A helix in the target, a DUF4180 domain-containing protein from Actinomycetes, carried a tryptophan whose broad indole ring lay among glycines and an alanine. With such small neighbours, both the ring and the nearby backbone were within reach of a binder, here an antibody Fv made of a heavy chain (HC) and a light chain (LC).

The target sequence was: MADVLEERAGVPVLVCDPAGPPVATTEQALDLIGGAAWGGAQVVALPAERLDPSFFALGTRFAGDVMQKFVNYRLRLVVVGDISAHLAASGALRALVAESNRHEHIWFVPDLAALDARLAA

The starting design was: VH: EVQLLESGGGLVQPGGSLRLSCAASGISDISDYSMYWVRQAPGKGLEWIGSILGFGSSSTYYADSAKGRFTISRDNSKNTLYLQMNSLRAEDTAVYYCARTGDYRGRFMALWGQGTLVTVSS VL: DIQMTQSPSSLSASVGDRVTITCQASESVLSYLLAWYQQKPGKAPKLLIYRASTLQSGVPSRFSGSGSGTDFTLTISSLQPEDFATYYCQQLSSRRIGTATFGGGTKVEIK

Backbone model:
Amino acid sequence: MADVLEERAGVPVLVCDPAGPPVATTEQALDLIGGAAWGGAQVVALPAERLDPSFFALGTRFAGDVMQKFVNYRLRLVVVGDISAHLAASGALRALVAESNRHEHIWFVPDLAALDARLAA
Amino acid sequence: EVQLLESGGGLVQPGGSLRLSCAASGISDISDYSMYWVRQAPGKGLEWIGSILGFGSSSTYYADSAKGRFTISRDNSKNTLYLQMNSLRAEDTAVYYCARTGDYRGRFMALWGQGTLVTVSS
Amino acid sequence: DIQMTQSPSSLSASVGDRVTITCQASESVLSYLLAWYQQKPGKAPKLLIYRASTLQSGVPSRFSGSGSGTDFTLTISSLQPEDFATYYCQQLSSRRIGTATFGGGTKVEIK
Repeated sequence: MADVLEERAGVPVLVCDPAGPPVATTEQALDLIGGAAWGGAQVVALPAERLDPSFFALGTRFAGDVMQKFVNYRLRLVVVGDISAHLAASGALRALVAESNRHEHIWFVPDLAALDARLAA
Repeated sequence: EVQLLESGGGLVQPGGSLRLSCAASGISDISDYSMYWVRQAPGKGLEWIGSILGFGSSSTYYADSAKGRFTISRDNSKNTLYLQMNSLRAEDTAVYYCARTGDYRGRFMALWGQGTLVTVSS
Repeated sequence: DIQMTQSPSSLSASVGDRVTITCQASESVLSYLLAWYQQKPGKAPKLLIYRASTLQSGVPSRFSGSGSGTDFTLTISSLQPEDFATYYCQQLSSRRIGTATFGGGTKVEIK
């Protein structure tokens, strides 16, 4: 399977394959951003399982670094999937997710159907 | 004003190697922009050879005719794109152009150099 | 690999003529990944149209692009002396990120 550019609710979304390469470094995130922008995506829907666990450990600063790169290149990031174990382990992550979901640039959603509903609103 | 200037072309024997440079002038950070090598054999059409993605990426991509023989790199401190060509063949004889996107979110070849001629002949 | 077939390979036309050049892809191409270039003898190519139909800055309004799917068209509504050149379509692959394909070119000559 490969990452697929799809139009969802009128928005070009790169739907990333859960079995694709991990995103564990800033260089890997930039490679994903470059490919998404090349294809004309406005949103990258990235399965949570592709993100290295360090993304969800806020003390590592990996989440902040990745999110800033998406902002810098004007791409929206949507983390798709169940992150409840990470949320249970970190109050700071719960706060980050809640704040991110109040805005437009970075979202955390449980599945693609939830993404579609938010894009349509 | 951003300009691209290719250099390093010349006459080389089959099986030889050559390194082309594409210097960007006019103060730009080439790592933000996708860049391309395109060649044109005498009397023939344009052939895309390879790409290096912008957006701070280092990903490179190659046409089948170039894979395993050509390598694209860039030196951001010198604002210079390179094409290392190995195992050259007569059919690699062409004018080689470098090209860049017009802005950092673009993907089309909006800026082109003047080209440099590579002749592969015994 | 996507192949891009341009038609005709060459044509002769007079100043003032309407010229139509077509580009056919071997499989469907997203229109926003399709571009047209102009090249005069001895010169580098020049981007004319991107996203299938958007004129690059500085390109005269007599140029237009259209099409979707596998079939794309470049039109010059009233040919001018400076328009005698070779024209290339190009697609950027949505499935093979970073890759591109040019058409074989269409040479427009003075009649």

All structures and outcomes described here were predicted by computation, and none was measured. Numbering runs sequentially along each chain, without an antibody scheme, and residues not marked HC or LC belong to the target.

At the start, that tryptophan, W38, was surrounded by HC Y36, HC L53, LC L92 and LC I97. In CDR-H2, HC S57 and HC S59 hydrogen-bonded to D31, while HC F55 lay against G34, A37 and Y73. CDR-H3 reached Y73, R74 and the backbone of A37 and W38.

There was reason to expect that HC L53R with LC L92N would weaken binding relative to the starting design. Both leucines had rested on W38, and HC L53 also covered G34. The variant had no reliable pose, so its contacts were unknown. Charged and polar groups were plausibly poor substitutes for hydrocarbon against the indole, although neither replacement was tested alone.

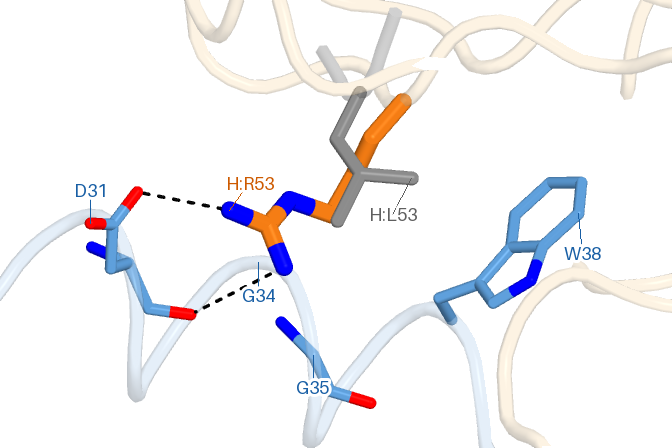
HC L53R is shown with target D31, G34, G35 and W38, with the old side chain in gray, the new one in orange and target residues in blue. Dashes in these pictures mark polar contacts in a single prediction; only those that persist from model to model count as bonds in the text.

The design with HC R105D and LC T99V showed essentially unchanged predicted binding. HC R105 had lain against R74, and LC T99 had only grazed W38. An aspartate might seem a better partner for a target arginine, but the variant could not be placed with confidence and gave no evidence of a salt bridge. The starting design was retained.

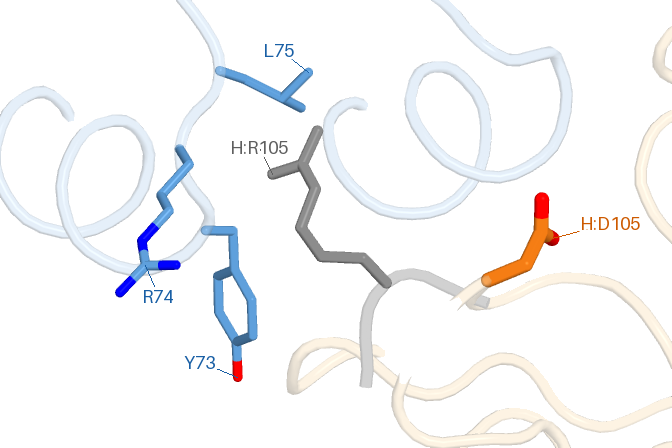
HC R105D is shown with target Y73, R74 and L75, the variant laid onto the earlier design's pose.

The pairing of HC S58R and LC G98E underperformed the starting design in the predictions. The original residues had been at the fringes of D31 and W38, respectively. No dependable pose emerged, leaving the cause uncertain, but long charged side chains may have been hard to fit where such small ones had stood.

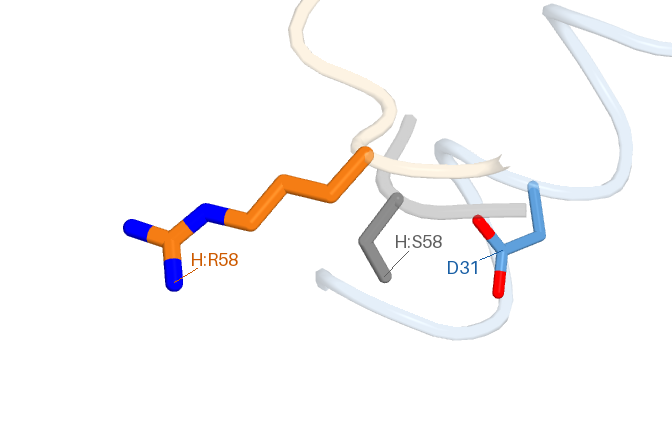
HC S58R is shown beside target D31.

Given HC S34T and HC R107Q, the next design was expected to surpass the starting one by a wide margin. HC T34, like the serine before it, scarcely met W38. HC R107 had hydrogen-bonded to the backbone of A37 and W38, whereas the glutamine bonded to that of W38 and G39 and settled against G40. A shorter, neutral amide, able to both donate and accept hydrogen bonds, may have suited this exposed backbone.

HC Y36 stopped packing on W38, but the light chain spread onto the target's N-terminal region: LC Y32 met E7 and P12, and LC S94 formed a backbone-to-backbone hydrogen bond with L5. The gain could not be assigned to either replacement alone. Both were carried forward in what became the best design so far.

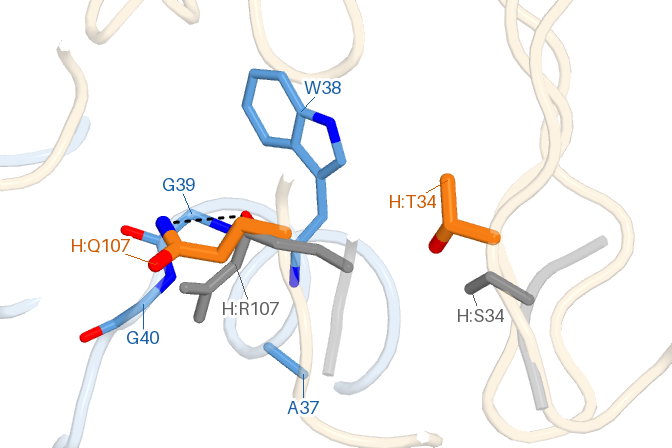
HC R107Q and HC S34T are shown with target A37, W38, G39 and G40.

With HC G56D, predicted affinity fell far below that of the best design so far. The glycine had lightly brushed L30 and Y73, and the aspartate brushed only Y73. The whole pose shifted: HC L53 and HC F55 left G34, and HC Y36 exchanged a hydrogen bond to W38 for packing. New contacts between HC Q107 and W38 evidently did not compensate. The loop may have needed glycine's small size or its backbone freedom.

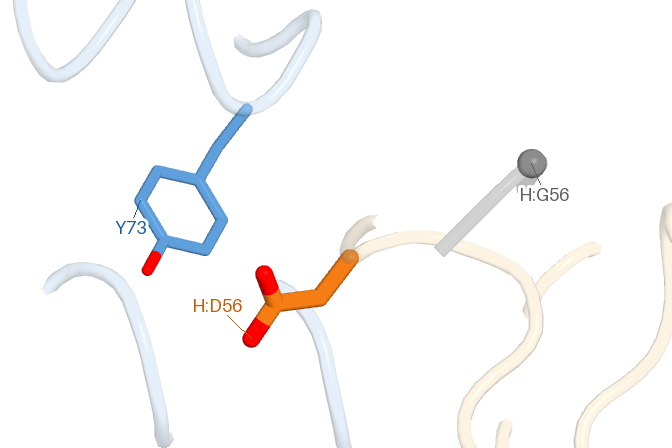
HC G56D is shown beside target Y73, the old binder laid onto the new pose.

According to the structural model, HC S57T with LC L30H greatly decreased binding. HC S57 had hydrogen-bonded to D31, but the threonine leaned on L30 instead, and HC S59 lost its bond to D31 as well. HC L53 also left G34. LC H30 lay against L5 as the leucine had, and some contacts to W38 and Y73 appeared elsewhere. Losing the hold on D31 was a plausible cause, though the histidine may have contributed.

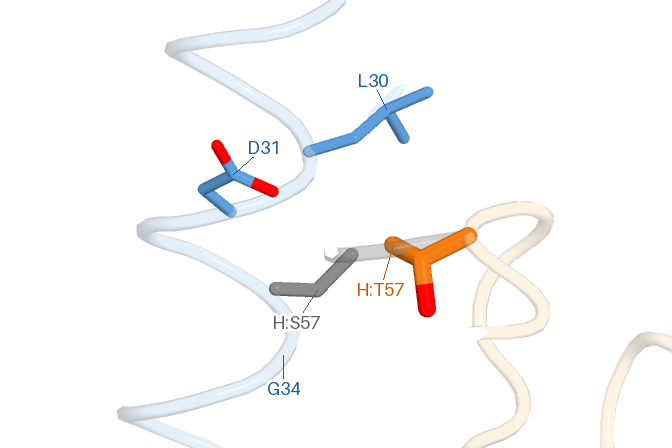
HC S57T is shown with target L30, D31 and G34.

There was reason to expect that HC R105Y would leave binding about as strong as in the best design so far. The arginine had placed its positive charge near that of R74. Tyrosine removed this opposition and both packed and hydrogen-bonded with R74, while LC Y32 lost contact with E7. The tidier local chemistry brought no clear net benefit, and the replacement was not kept.

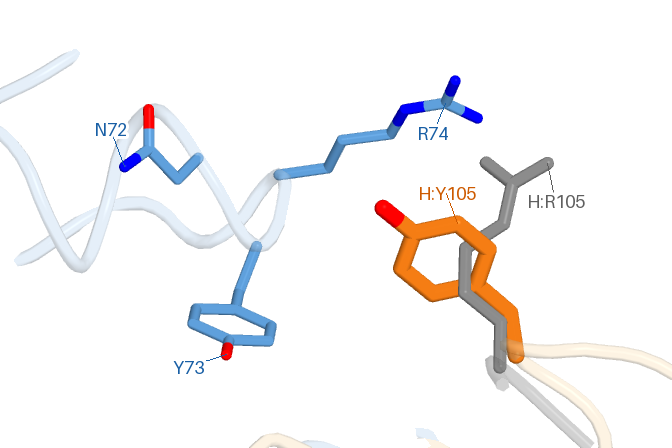
HC R105Y is shown with target N72, Y73 and R74.

The design with HC S59D and LC S94D showed much poorer predicted binding. HC S59 had hydrogen-bonded to D31, and LC S94 had lain against L5, paired with its backbone. The new pose was too uncertain to read. On chemical grounds, one carboxylate would have faced another at D31, and the second would have adjoined a hydrophobic leucine, so either could have been costly.

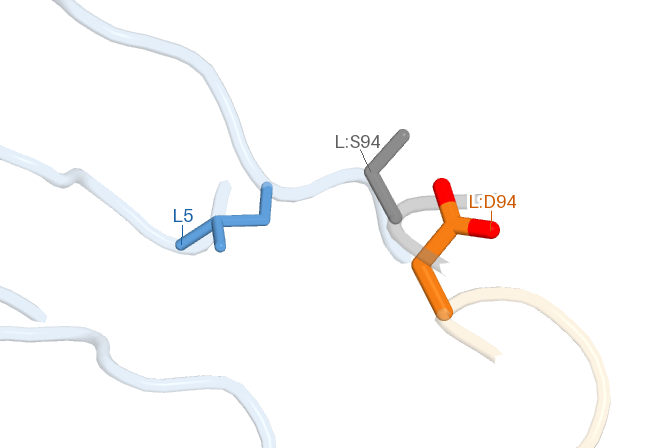
LC S94D is shown beside target L5.

Set against the best design so far, HC G56R with LC L33E was computed to perform far worse. HC G56 had been just within reach of L30 and Y73, and LC L33 had covered G39. No trustworthy pose was obtained. The result agreed with a need for glycine at HC position 56, where both charges had now accompanied large losses, but the glutamate could also have been responsible.

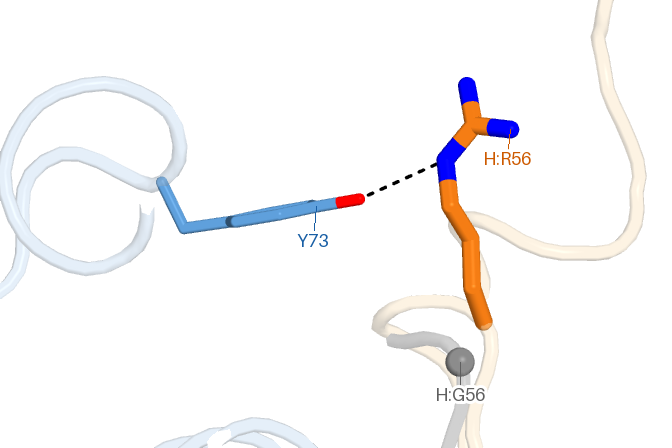
HC G56R is shown beside target Y73.

Given LC L33H and LC R95F, the variant was expected to fall well short of the best design so far. The histidine traded leucine's packing on G39 for a hydrogen bond to its backbone and contact with L5. The phenylalanine rested on V4, as the arginine had. HC Q107 came away from G40, hinting at a poorer fit around the target's glycines, but these modest changes did not fully explain so large a loss.

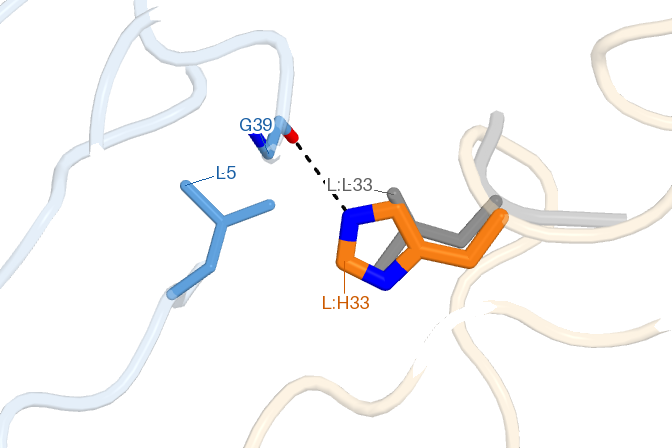
LC L33H is shown with target L5 and G39.

With HC F55W and LC Y32N, predicted affinity was lower than for the best design so far. The tryptophan kept the contacts with G34, A37 and Y73 and added W38. The asparagine gave up tyrosine's packing on E7 and P12 and hydrogen-bonded to the G39 backbone. HC Q107 moved from G39 and G40 onto W38, and LC S94 lost its backbone bond to L5. Extra packing around W38 apparently did not offset the loosening on the light-chain side.

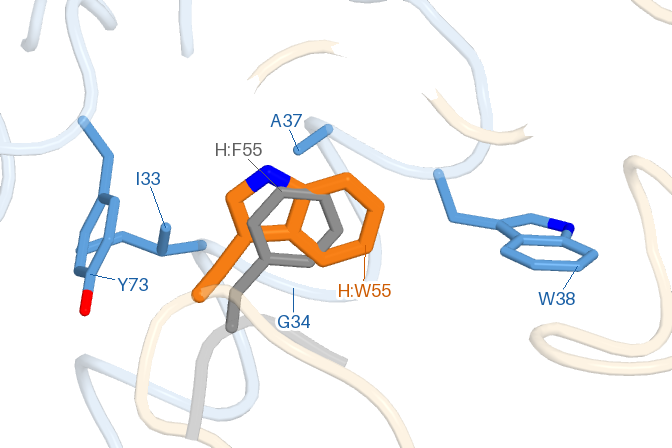
HC F55W is shown with target I33, G34, A37, W38 and Y73.

According to the structural model, LC Y32F greatly increased binding over the best design so far. The ring lay against E7 and P12 both before and after. Elsewhere, HC Y36 regained its packing on W38, HC F55 reached I33, and HC Q107 packed on G39 while giving up its bond to the W38 backbone. Since only a hydroxyl had been removed, that group may have been costly to bury or may have hindered close seating. The replacement was carried forward, joining HC S34T and HC R107Q.

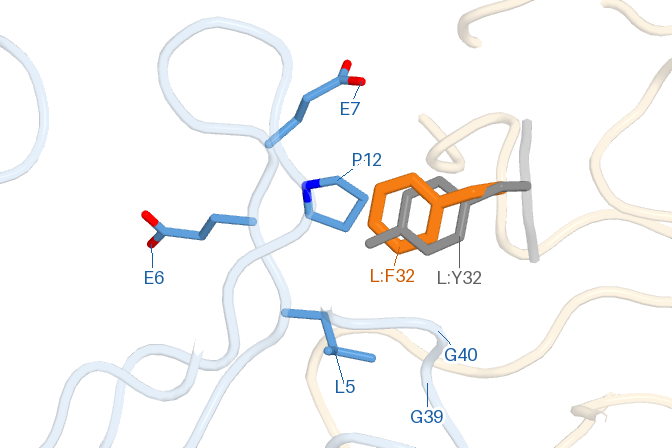
LC Y32F is shown with target L5, E6, E7, P12, G39 and G40.

There was reason to expect that HC F55Y would make binding neither stronger nor weaker than in this new best design. Tyrosine preserved the packing on I33, A37 and Y73 and added G34, with no hydrogen bond evident. The ring seemed to do the work here, its hydroxyl merely tolerated, and phenylalanine stayed.

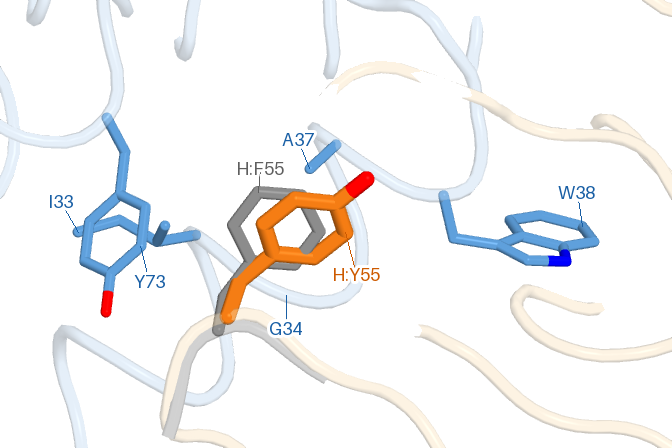
HC F55Y is shown with target I33, G34, A37, W38 and Y73.

The HC Y104F design showed about the same predicted binding as the best so far. The tyrosine had hydrogen-bonded to R74, whereas the phenylalanine lay against Y73. Either the two interactions were of similar worth or neither mattered much, and tyrosine was retained.

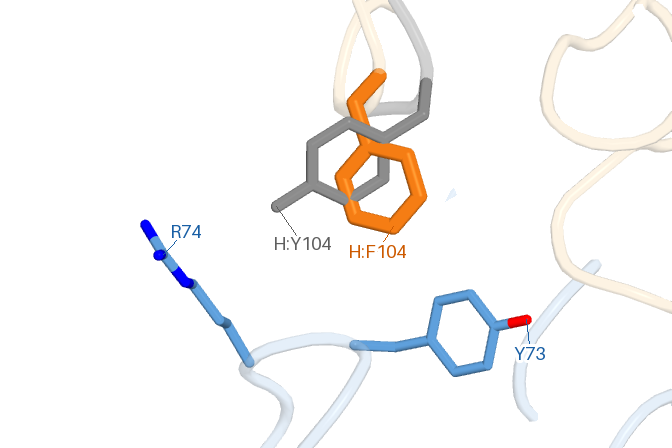
HC Y104F is shown with target Y73 and R74.

Compared with the best design so far, LC F32N fared far worse in the predictions. The ring's packing on E7 and P12 vanished, and the asparagine found no stable partner on the target. HC Q107 lost its hold on G39, and HC F55 left I33 while gaining a backbone hydrogen bond to Y73. This isolated replacement suggested that the ring supported contacts well beyond its own, and that asparagine had probably also harmed the design containing HC F55W.

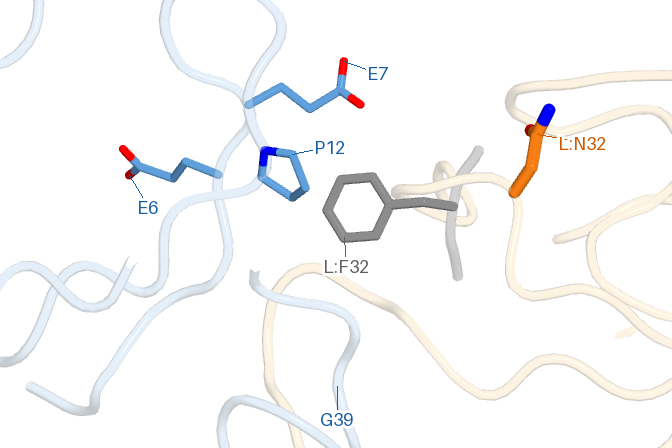
LC F32N is shown with target E6, E7, P12 and G39.

The best design overall carried HC S34T, HC R107Q and LC Y32F. Its interface was modelled with confidence, and it was predicted to bind far better than the starting design.

Its sequence was: VH: EVQLLESGGGLVQPGGSLRLSCAASGISDISDYTMYWVRQAPGKGLEWIGSILGFGSSSTYYADSAKGRFTISRDNSKNTLYLQMNSLRAEDTAVYYCARTGDYRGQFMALWGQGTLVTVSS VL: DIQMTQSPSSLSASVGDRVTITCQASESVLSFLLAWYQQKPGKAPKLLIYRASTLQSGVPSRFSGSGSGTDFTLTISSLQPEDFATYYCQQLSSRRIGTATFGGGTKVEIK

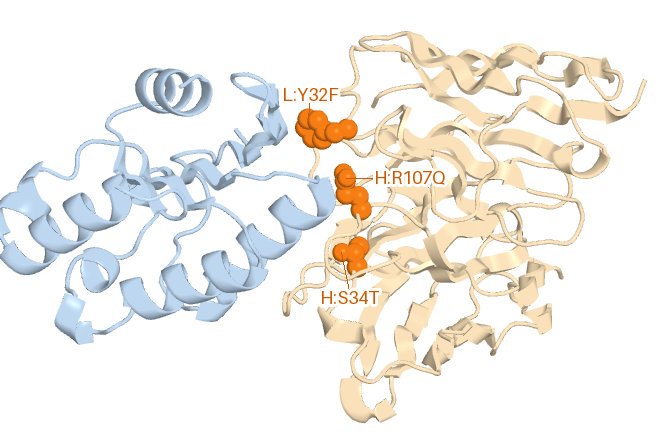
The whole final complex is shown with the target in pale blue, the binder in pale orange and the side chains that differ from the start as orange spheres.

The predictions favored a largely hydrophobic enclosure for W38, built from HC Y36, HC L53, LC L92 and LC I97, with an aromatic ring at HC position 55 over I33, A37 and Y73. They favored the small hydroxyls of HC S57 and HC S59 at D31, and glutamine at HC position 107 along G39 and G40, though this was introduced only together with HC T34. On the N-terminal region, LC L30, LC L33, LC S94 and LC R95 supplied packing and backbone pairing. The clearest preference was for a plain aromatic ring at LC position 32 against E7 and P12, with phenylalanine ahead of tyrosine and asparagine well behind.

HC positions 104 and 105, near Y73 and R74, tolerated change without reward. The predictions argued against replacing HC G56 with a charged residue or giving up the ring at LC position 32. Less certainly, because the evidence came from paired replacements, they also argued against putting polar groups in place of the interface leucines or adding bulk or negative charge beside D31.